Mutating a helical minibinder against a rhodanese family protein

The target is a rhodanese family protein from Campylobacterales, possibly a single domain of it. The binder has 66 residues and meets it with two helices.

Target sequence: MNNILKNVHPQDIEPFIDENTPIIDIRREDEFIATGIIKGAHKLTFFNEYGQHDLEKWLKEFKEIVKDKKDKFILVCAHANRTKTVGDFLANKLSYENAYHLEGGMALWLSQGKEVVF

Starting binder: SSLEEEFEDFKRDFRAQYNFLQSLAKLSGGDSEESAIDRKLFRNFLDDYREKSKEYEEQLEELRRQ

Here is the predicted structure of the unmutated complex.
């Protein structure tokens, strides 16, 4: 069975929040400051301000949040492009069975009038 | 315009994502199952980028017409 990354529209987020599904915002710090984050989201930057990544370090921290490959999680970025790439890697290469990302990212979230925290 | 700035950010983020996927391909060797997964990830990424770039270009073209 091939694992695929799944979309979650902002209007459909409530059941995931009710289950305490981890929300993981992979954006940069300047982006967190500019827009805020979804309440309760984990800030876990994947690509730094220089476009660099440290996969081993990122995965170590990620695995402290998502402890089992069967657990649900929702990745977030600004427009769902970075999370598509990282999420596909987690689902297809690392076999995470319940990888989701926020459809349209924070841009769609904000356009839908959804709340953020700073 | 803010759409032009958004497109430039999108292109900058593309380079970071490309480098990540390329680093995965370097770790995988030959014609293994892992190499097939890496090629699929890369192809999906490039297809998505091409589609999104076209959308940006069409939106910018539309703005020029007011």
């Amino acid at each position: 069975m091939n694992n695929i990354l799944k979309n979650v529209h902002p209007q459909d987020i409530e059941p995931f929040i009710d289950e305490n599904t981890p929300i993981i915002d992979i954006r940069r710090e300047d982006e967190f400051i500019a827009t805020g984050i979804i309440k309760g989201a984990h800030k876990l930057t994947f690509f730094n301000e220089y476009g660099q990544h440290d996969l081993e370090k990122w995965l170590k921290e990620f695995k402290e949040i998502v402890k089992d490959k069967k657990d649900k999680f929702i990745l977030v970025c600004a427009h769902a492009n970075r999370t598509k790439t990282v999420g596909d890697f987690l689902a297809n290469k690392l076999s995470y069975e319940n990888a989701y990302h926020l459809e349209g990212g924070m841009a769609l979230w904000l356009s839908q009038g959804k709340e953020v925290v700073f | 315009s803010s759409l032009e700035e958004e497109f430039e950010d999108f292109k900058r983020d593309f380079r970071a994502q490309y480098n990540f996927l390329q680093s995965l391909a370097k770790l995988s060797g030959g014609d293994s199952e892992e190499s097939a997964i890496d090629r699929k990830l890369f192809r999906n990424f490039l297809d998505d980028y091409r589609e999104k770039s076209k959308e940006y270009e069409e939106q910018l073209e539309e703005l020029r017409r007011q």

The target's site combines a hydrophobic patch (Phe46, Phe47, Leu55, Phe89) with polar helical residues, including Asn81, Arg82, Lys84, Thr85, Asp88, Asn92 and Lys93. Loops add Arg28, His53 and His79. All structures and outcomes here are computed, not measured. Each variant is built on, and compared with, the best design so far, called the parent. Mutations always refer to the binder.

1. The binder is changed by p.Ser23Leu and p.Leu41Gln. What follows for predicted binding is severe impairment. Leu23 cannot keep serine's hydrogen bond to target His53. In helix 2, Leu41 lies against target Asp88, Phe89 and Asn92, whereas the polar Gln41 only grazes Asn92. Either loss could be responsible.

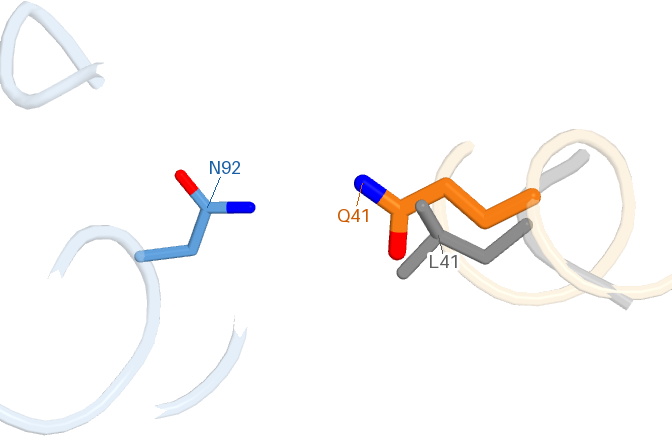
p.Leu41Gln near target Asn92, with the old binder overlaid on the new pose; old side chains are gray, new ones orange and target residues blue. Dashes in these pictures mark polar contacts in a single prediction; only those that persist from model to model count as bonds in the text.

2. For predicted binding, the combination of p.Asp13Phe, p.Ile37Val and p.Leu41Phe is strongly detrimental. Phe13, in helix 1, rests on target Phe47 and Arg82 but gives up aspartate's salt bridges to Arg28 and Arg82. Val37 loses touch with the target, while Phe41 keeps leucine's partners. Removing an acid from beside two arginines is a plausible cost.

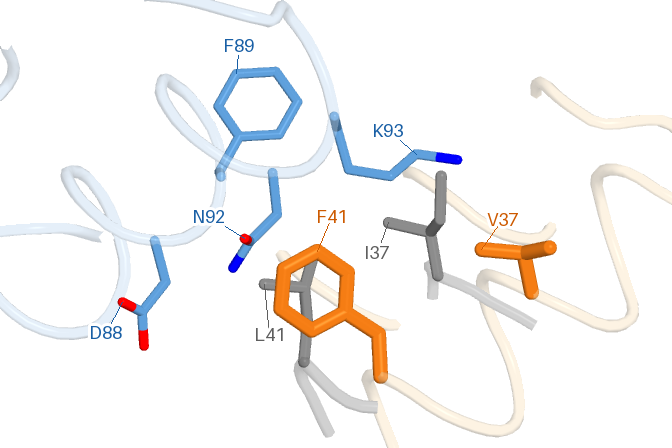
p.Leu41Phe and p.Ile37Val with target Asp88, Phe89, Asn92 and Lys93.

3. Together, p.Asp13Lys, p.Leu24Ile and p.Leu41Asn greatly weaken modelled binding. No reliable pose emerges, so the new contacts are unknown. Lys13 could be repelled by the target arginines, and both replaced leucines had covered target Phe89.

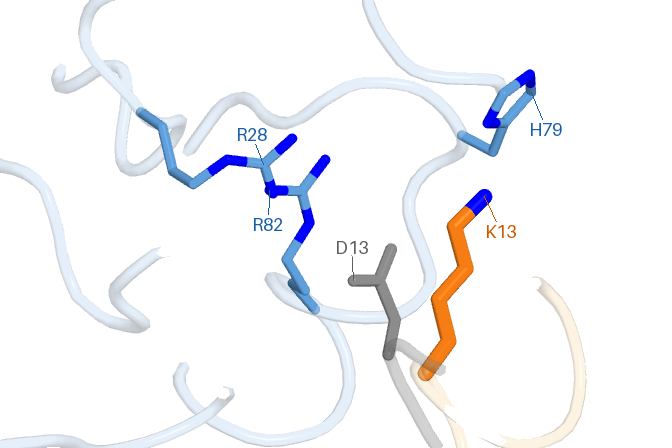
p.Asp13Lys with target Arg28, His79 and Arg82.

4. When p.Lys40Phe and p.Glu55Lys are introduced into the parent, predicted binding improves. Neither helix 2 position contacts the target consistently, before or after, and binder Asp48 trades its salt bridge with target Lys84 for simple packing. The contacts do not explain the gain. This variant becomes the parent.

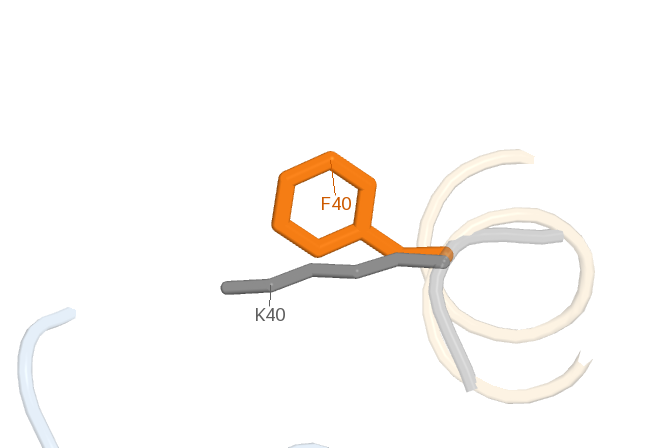
p.Lys40Phe, with no target residue near enough to draw.

5. The parent is changed by p.Asp48Asn and p.Tyr49His. The predicted result is no net effect. Asn48 stays against target Lys84 and adds a hydrogen bond to Asn81, while position 49 remains off the interface. Elsewhere, binder Ser28 loses its hydrogen bond to target Lys93. The parent is kept.

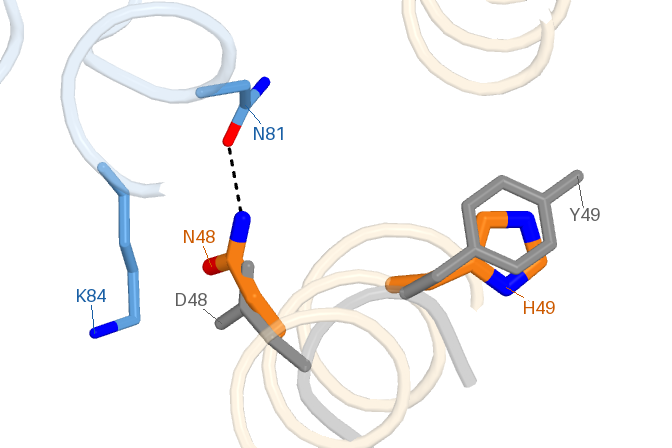
p.Asp48Asn and p.Tyr49His with target Asn81 and Lys84.

6. For modelled binding, p.Leu24Lys with p.Ile37Met is highly detrimental. Lys24 still lies on target Phe89, but brings a charge to a hydrophobic surface. Met37 only brushes target Lys93, and binder Ser23 and Ser28 lose their hydrogen bonds, suggesting that the end of helix 1 is disturbed.

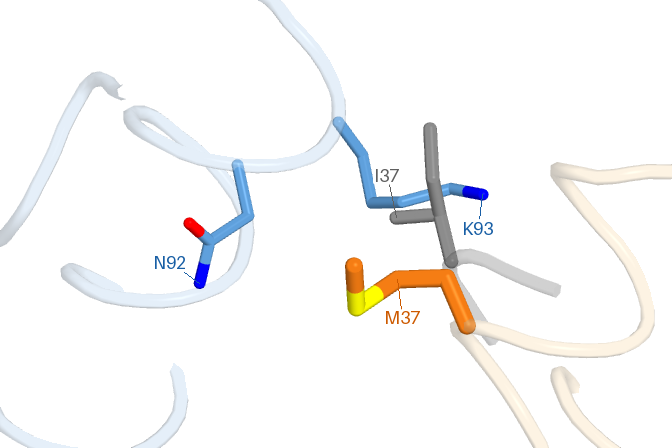
p.Ile37Met with target Asn92 and Lys93.

7. The mutations p.Phe10Asp, p.Asp38Trp and p.Lys52Ser sharply weaken predicted binding. The complex cannot be modelled with confidence. In the parent, Phe10 and Lys52 both meet target Asn81, and Asp38 pairs with target Lys93, so both ends of the site are altered at once.

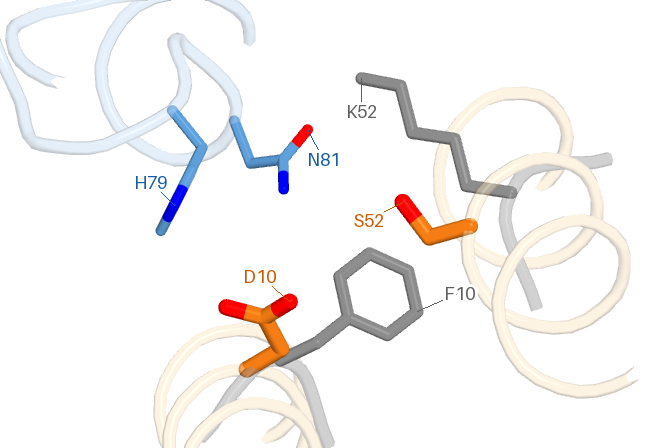
p.Lys52Ser and p.Phe10Asp with target His79 and Asn81.

8. When p.Asn19Thr and p.Leu41His enter the parent, predicted binding declines. Position 19 skims target His53 either way. His41 leaves target Asp88 and Phe89 and scarcely reaches Asn92. As with glutamine, a more polar side chain seems a poor substitute for leucine here.

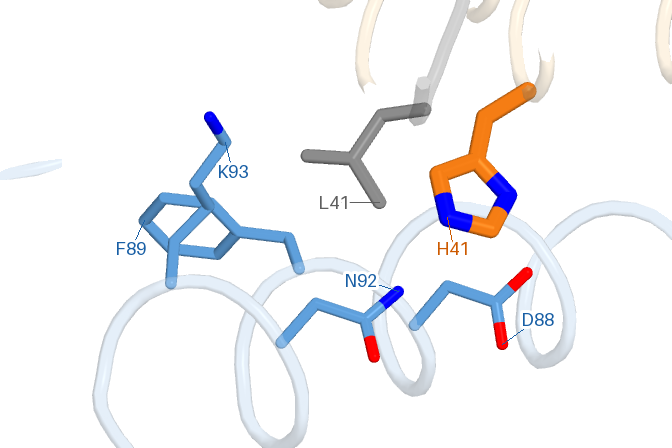
p.Leu41His with target Asp88, Phe89, Asn92 and Lys93.

9. The binder receives p.Asp38Tyr and p.Leu41Gln. What follows in the model is a large impairment. Tyr38 forfeits the salt bridge to target Lys93 and finds no lasting replacement. Gln41 again withdraws from target Asp88 and Phe89, so charge pairing and hydrophobic cover are lost together.

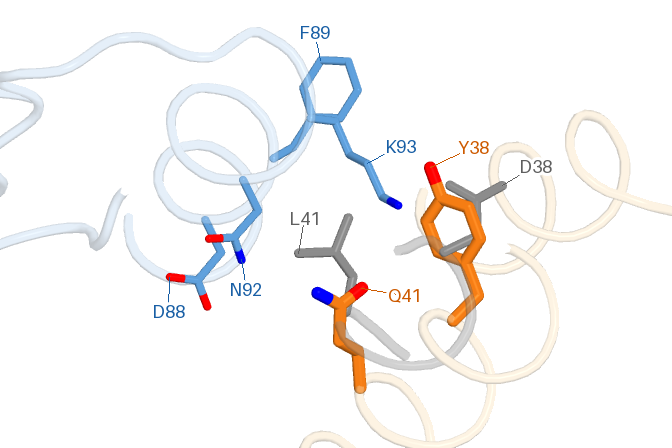
p.Leu41Gln and p.Asp38Tyr with target Asp88, Phe89, Asn92 and Lys93.

10. For predicted binding, the set p.Phe20Tyr, p.Leu24His and p.Phe45Met is severely detrimental. No dependable pose is found. The parent's Phe20 nestles among target Phe46, Phe47, His53, Leu55, Thr85 and Phe89, where an added hydroxyl may be hard to bury. His24 adds polarity next door, whereas Phe45 had only grazed target Thr85.

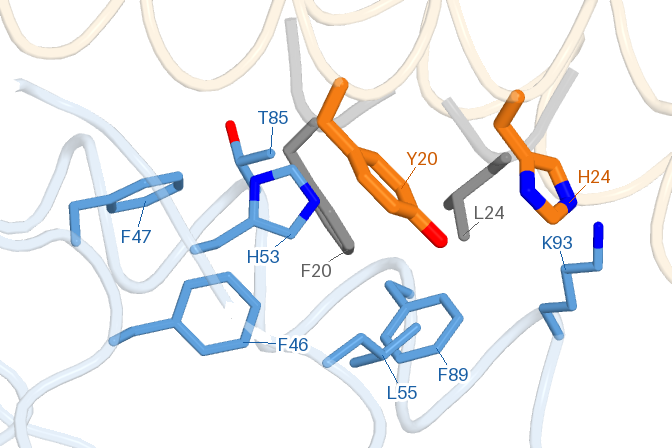
p.Phe20Tyr and p.Leu24His overlaid on the parent's pose, with target Phe46, Phe47, His53, Leu55 and Phe89.

11. Combining p.Leu24Tyr and p.Ile37Asn greatly weakens computed binding. Tyr24 keeps target Phe89, reaches Leu55 and makes a backbone hydrogen bond with Lys93. However, Asn37 leaves target Lys93, and binder Ser23 and Ser28 lose their hydrogen bonds. The larger ring may gain its contacts at its neighbours' expense.

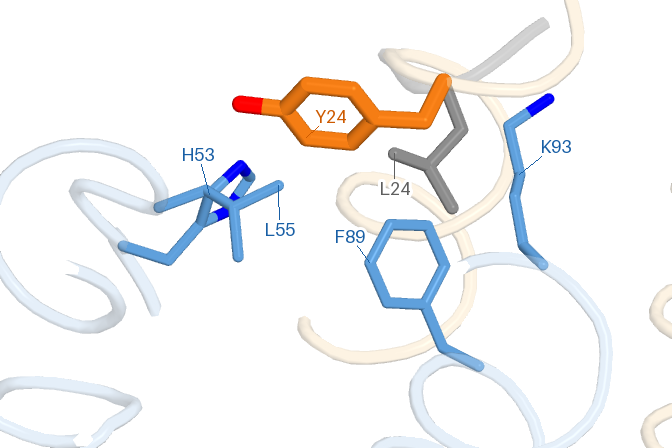
p.Leu24Tyr with target His53, Leu55, Phe89 and Lys93.

12. When p.Asn19Arg, p.Phe45Leu and p.Asp48Asn are introduced, predicted binding improves. The longer Arg19 brushes target Tyr50 and Gln52 as well as His53, Leu45 stays marginal at target Thr85, and Asn48 hydrogen-bonds to target Asn81. That bond also appears in neutral variant 5, so it cannot simply take the credit. All three mutations pass into the new parent.

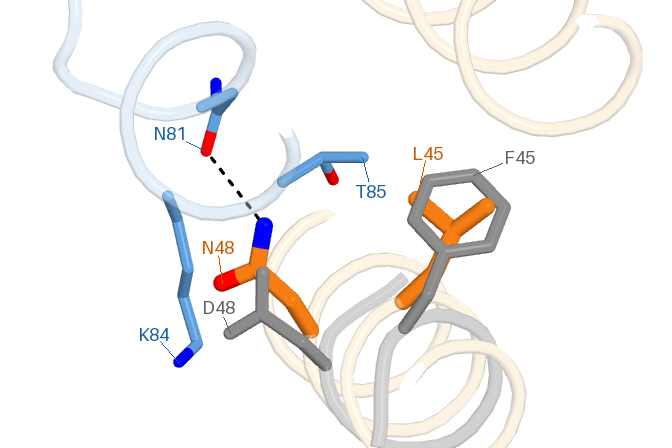
p.Asp48Asn and p.Phe45Leu with target Asn81, Lys84 and Thr85.

13. The new parent is changed by p.Glu6Asn and p.Phe20Met. The predicted consequence is a major impairment. Asn6 loses target His79. Met20 stays in the pocket and reaches target Val86, but gives up Leu55 and Thr85. A flexible chain probably fills this aromatic hollow less well than a flat ring.

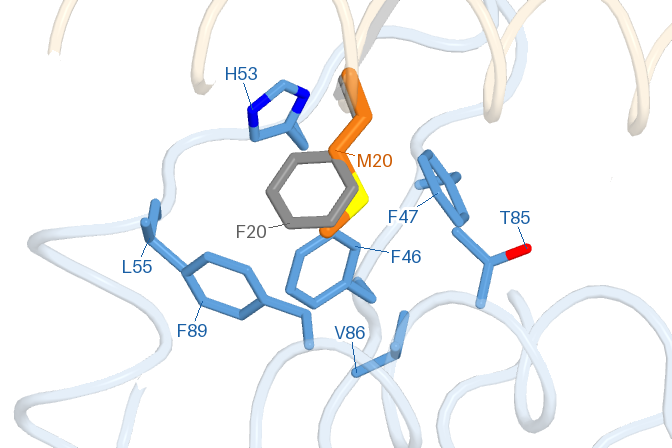
p.Phe20Met with target Phe46, Phe47, His53, Leu55, Thr85, Val86 and Phe89.

14. For modelled binding, the trio p.Ser28Asp, p.Phe40Tyr and p.Leu41Met is detrimental. Despite its charge, Asp28 does not replace serine's hydrogen bond to target Lys93. Tyr40 keeps the contacts that Phe40 now makes with target Met1 and Asn92, and Met41 retains target Asp88 and Phe89 while adding Lys93. The lost bond is the clearest change, though the cause is not isolated.

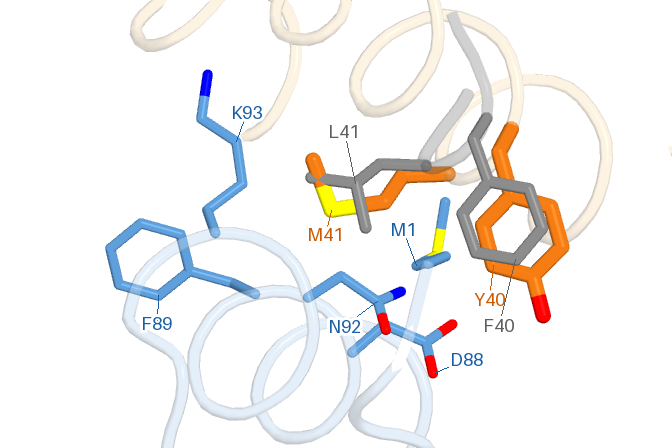
p.Leu41Met and p.Phe40Tyr with target Met1, Asp88, Phe89, Asn92 and Lys93.

15. Together, p.Glu34Gln, p.Phe40Leu and p.Leu45Trp have no appreciable effect on predicted binding. Gln34 turns a salt bridge with target Lys93 into a hydrogen bond, Leu40 only skims target Asn92, and Trp45 remains marginal at target Thr85. These peripheral positions appear tolerant. The parent stays.

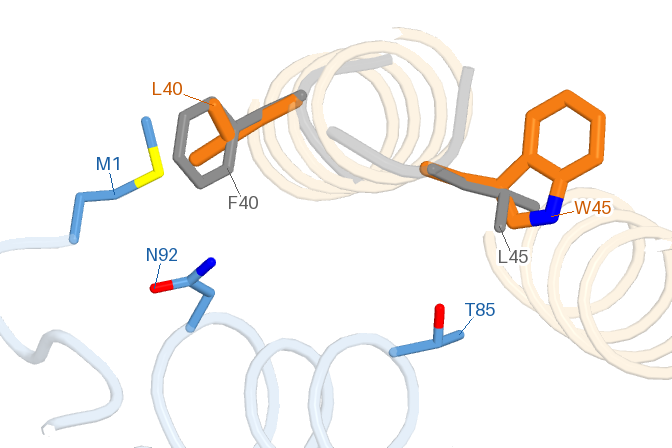
p.Phe40Leu and p.Leu45Trp with target Met1, Thr85 and Asn92.

16. When p.Ala16Asn and p.Glu34Asp are introduced, modelled binding holds steady. Asn16 sits against target Phe47 and Gly51 just as alanine does. The shorter Asp34 loses the salt bridge to target Lys93, which again looks dispensable. Neither mutation is kept.

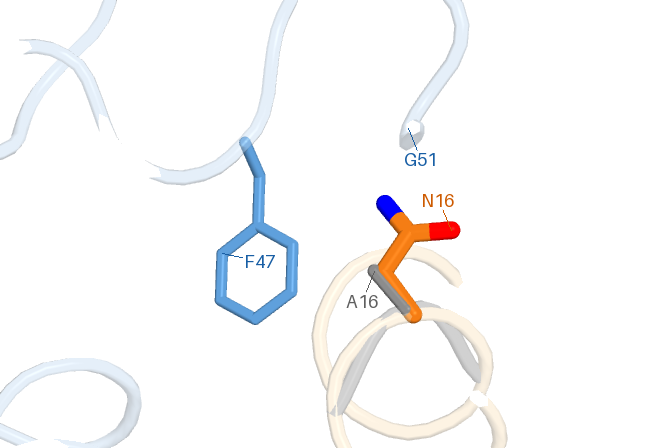
p.Ala16Asn with target Phe47 and Gly51.

17. The binder is changed by p.Phe20Leu and p.Leu24Trp. What follows for predicted binding is severe impairment. The model settles on no trustworthy pose. Both side chains remain hydrophobic, but the pocket residue shrinks while its neighbour over target Phe89 grows, suggesting that shape matters as well.

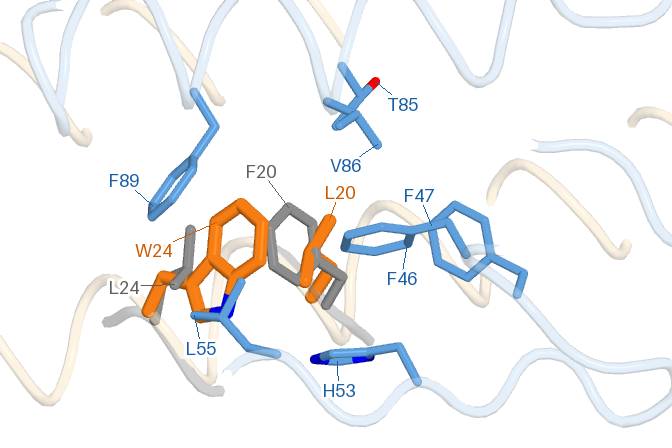
p.Phe20Leu and p.Leu24Trp with target Phe46, Phe47, His53, Leu55 and Phe89.

18. For predicted binding, the combination of p.Gln17Glu, p.Ile37Gly and p.Phe40Gln is neutral. Glu17 preserves glutamine's packing with target Phe47, Arg82 and Thr85 and its hydrogen bond to Thr85. Gly37 and Gln40 shed their contacts with target Met1 and Asn92. That edge may contribute little, unless an acid near Arg82 offsets the loss. The parent stands.

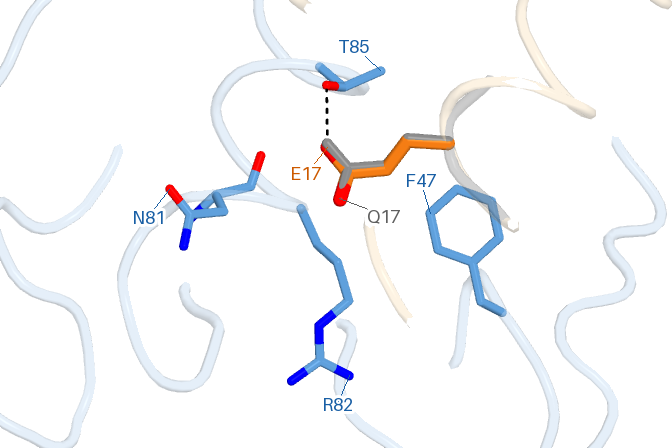
p.Gln17Glu with target Phe47, Asn81, Arg82 and Thr85.

19. The mutations p.Phe10Asn, p.Gln17Lys and p.Lys52Gln greatly weaken predicted binding. The pose is too uncertain to read contacts from. Lys17 would put a positive charge beside target Arg82, while the other two mutations replace partners of target Asn81.

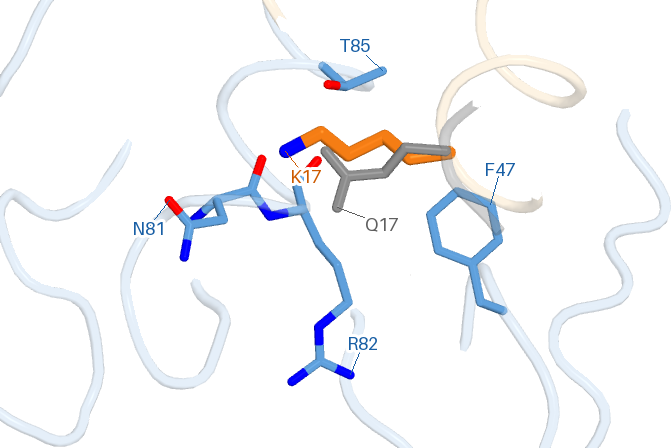
p.Gln17Lys overlaid on the parent's pose, with target Phe47, Asn81, Arg82 and Thr85.

The best design is variant 12, which carries p.Asn19Arg, p.Lys40Phe, p.Phe45Leu, p.Asp48Asn and p.Glu55Lys. It is predicted to bind far better than the starting binder, with a confidently modelled interface.

Final binder: SSLEEEFEDFKRDFRAQYRFLQSLAKLSGGDSEESAIDRFLFRNLLDNYREKSKKYEEQLEELRRQ

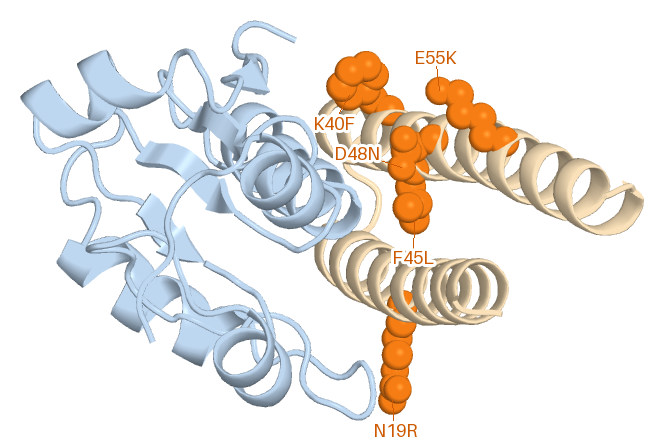
The final complex, with the target pale blue, the binder pale orange and side chains that differ from the start as orange spheres.

Because the mutations come in groups, the lessons for single positions are inferences. The predictions favor a closely fitted hydrophobic centre: binder Phe20 in the pocket around target Phe46, Phe47 and Leu55, with Leu24 and Leu41 over target Phe89. Every variant altering one of these three fares worse, even when the replacement is hydrophobic.

Around that centre, they favor an acid at binder position 13 facing target Arg82, and glutamine or glutamate at 17 to hydrogen-bond with target Thr85. They also favor keeping binder Ser23 by target His53, Ser28 and Asp38 by target Lys93, and Phe10 and Lys52 by target Asn81, where Asn48 also fits. Binder positions 16, 34, 37, 40 and 45 accept at least some substitutions. The changes to avoid, on these predictions, are positive charge near the target's arginines, polar or reshaped side chains in the hydrophobic centre, and aromatic rings in place of the acids at 13 and 38.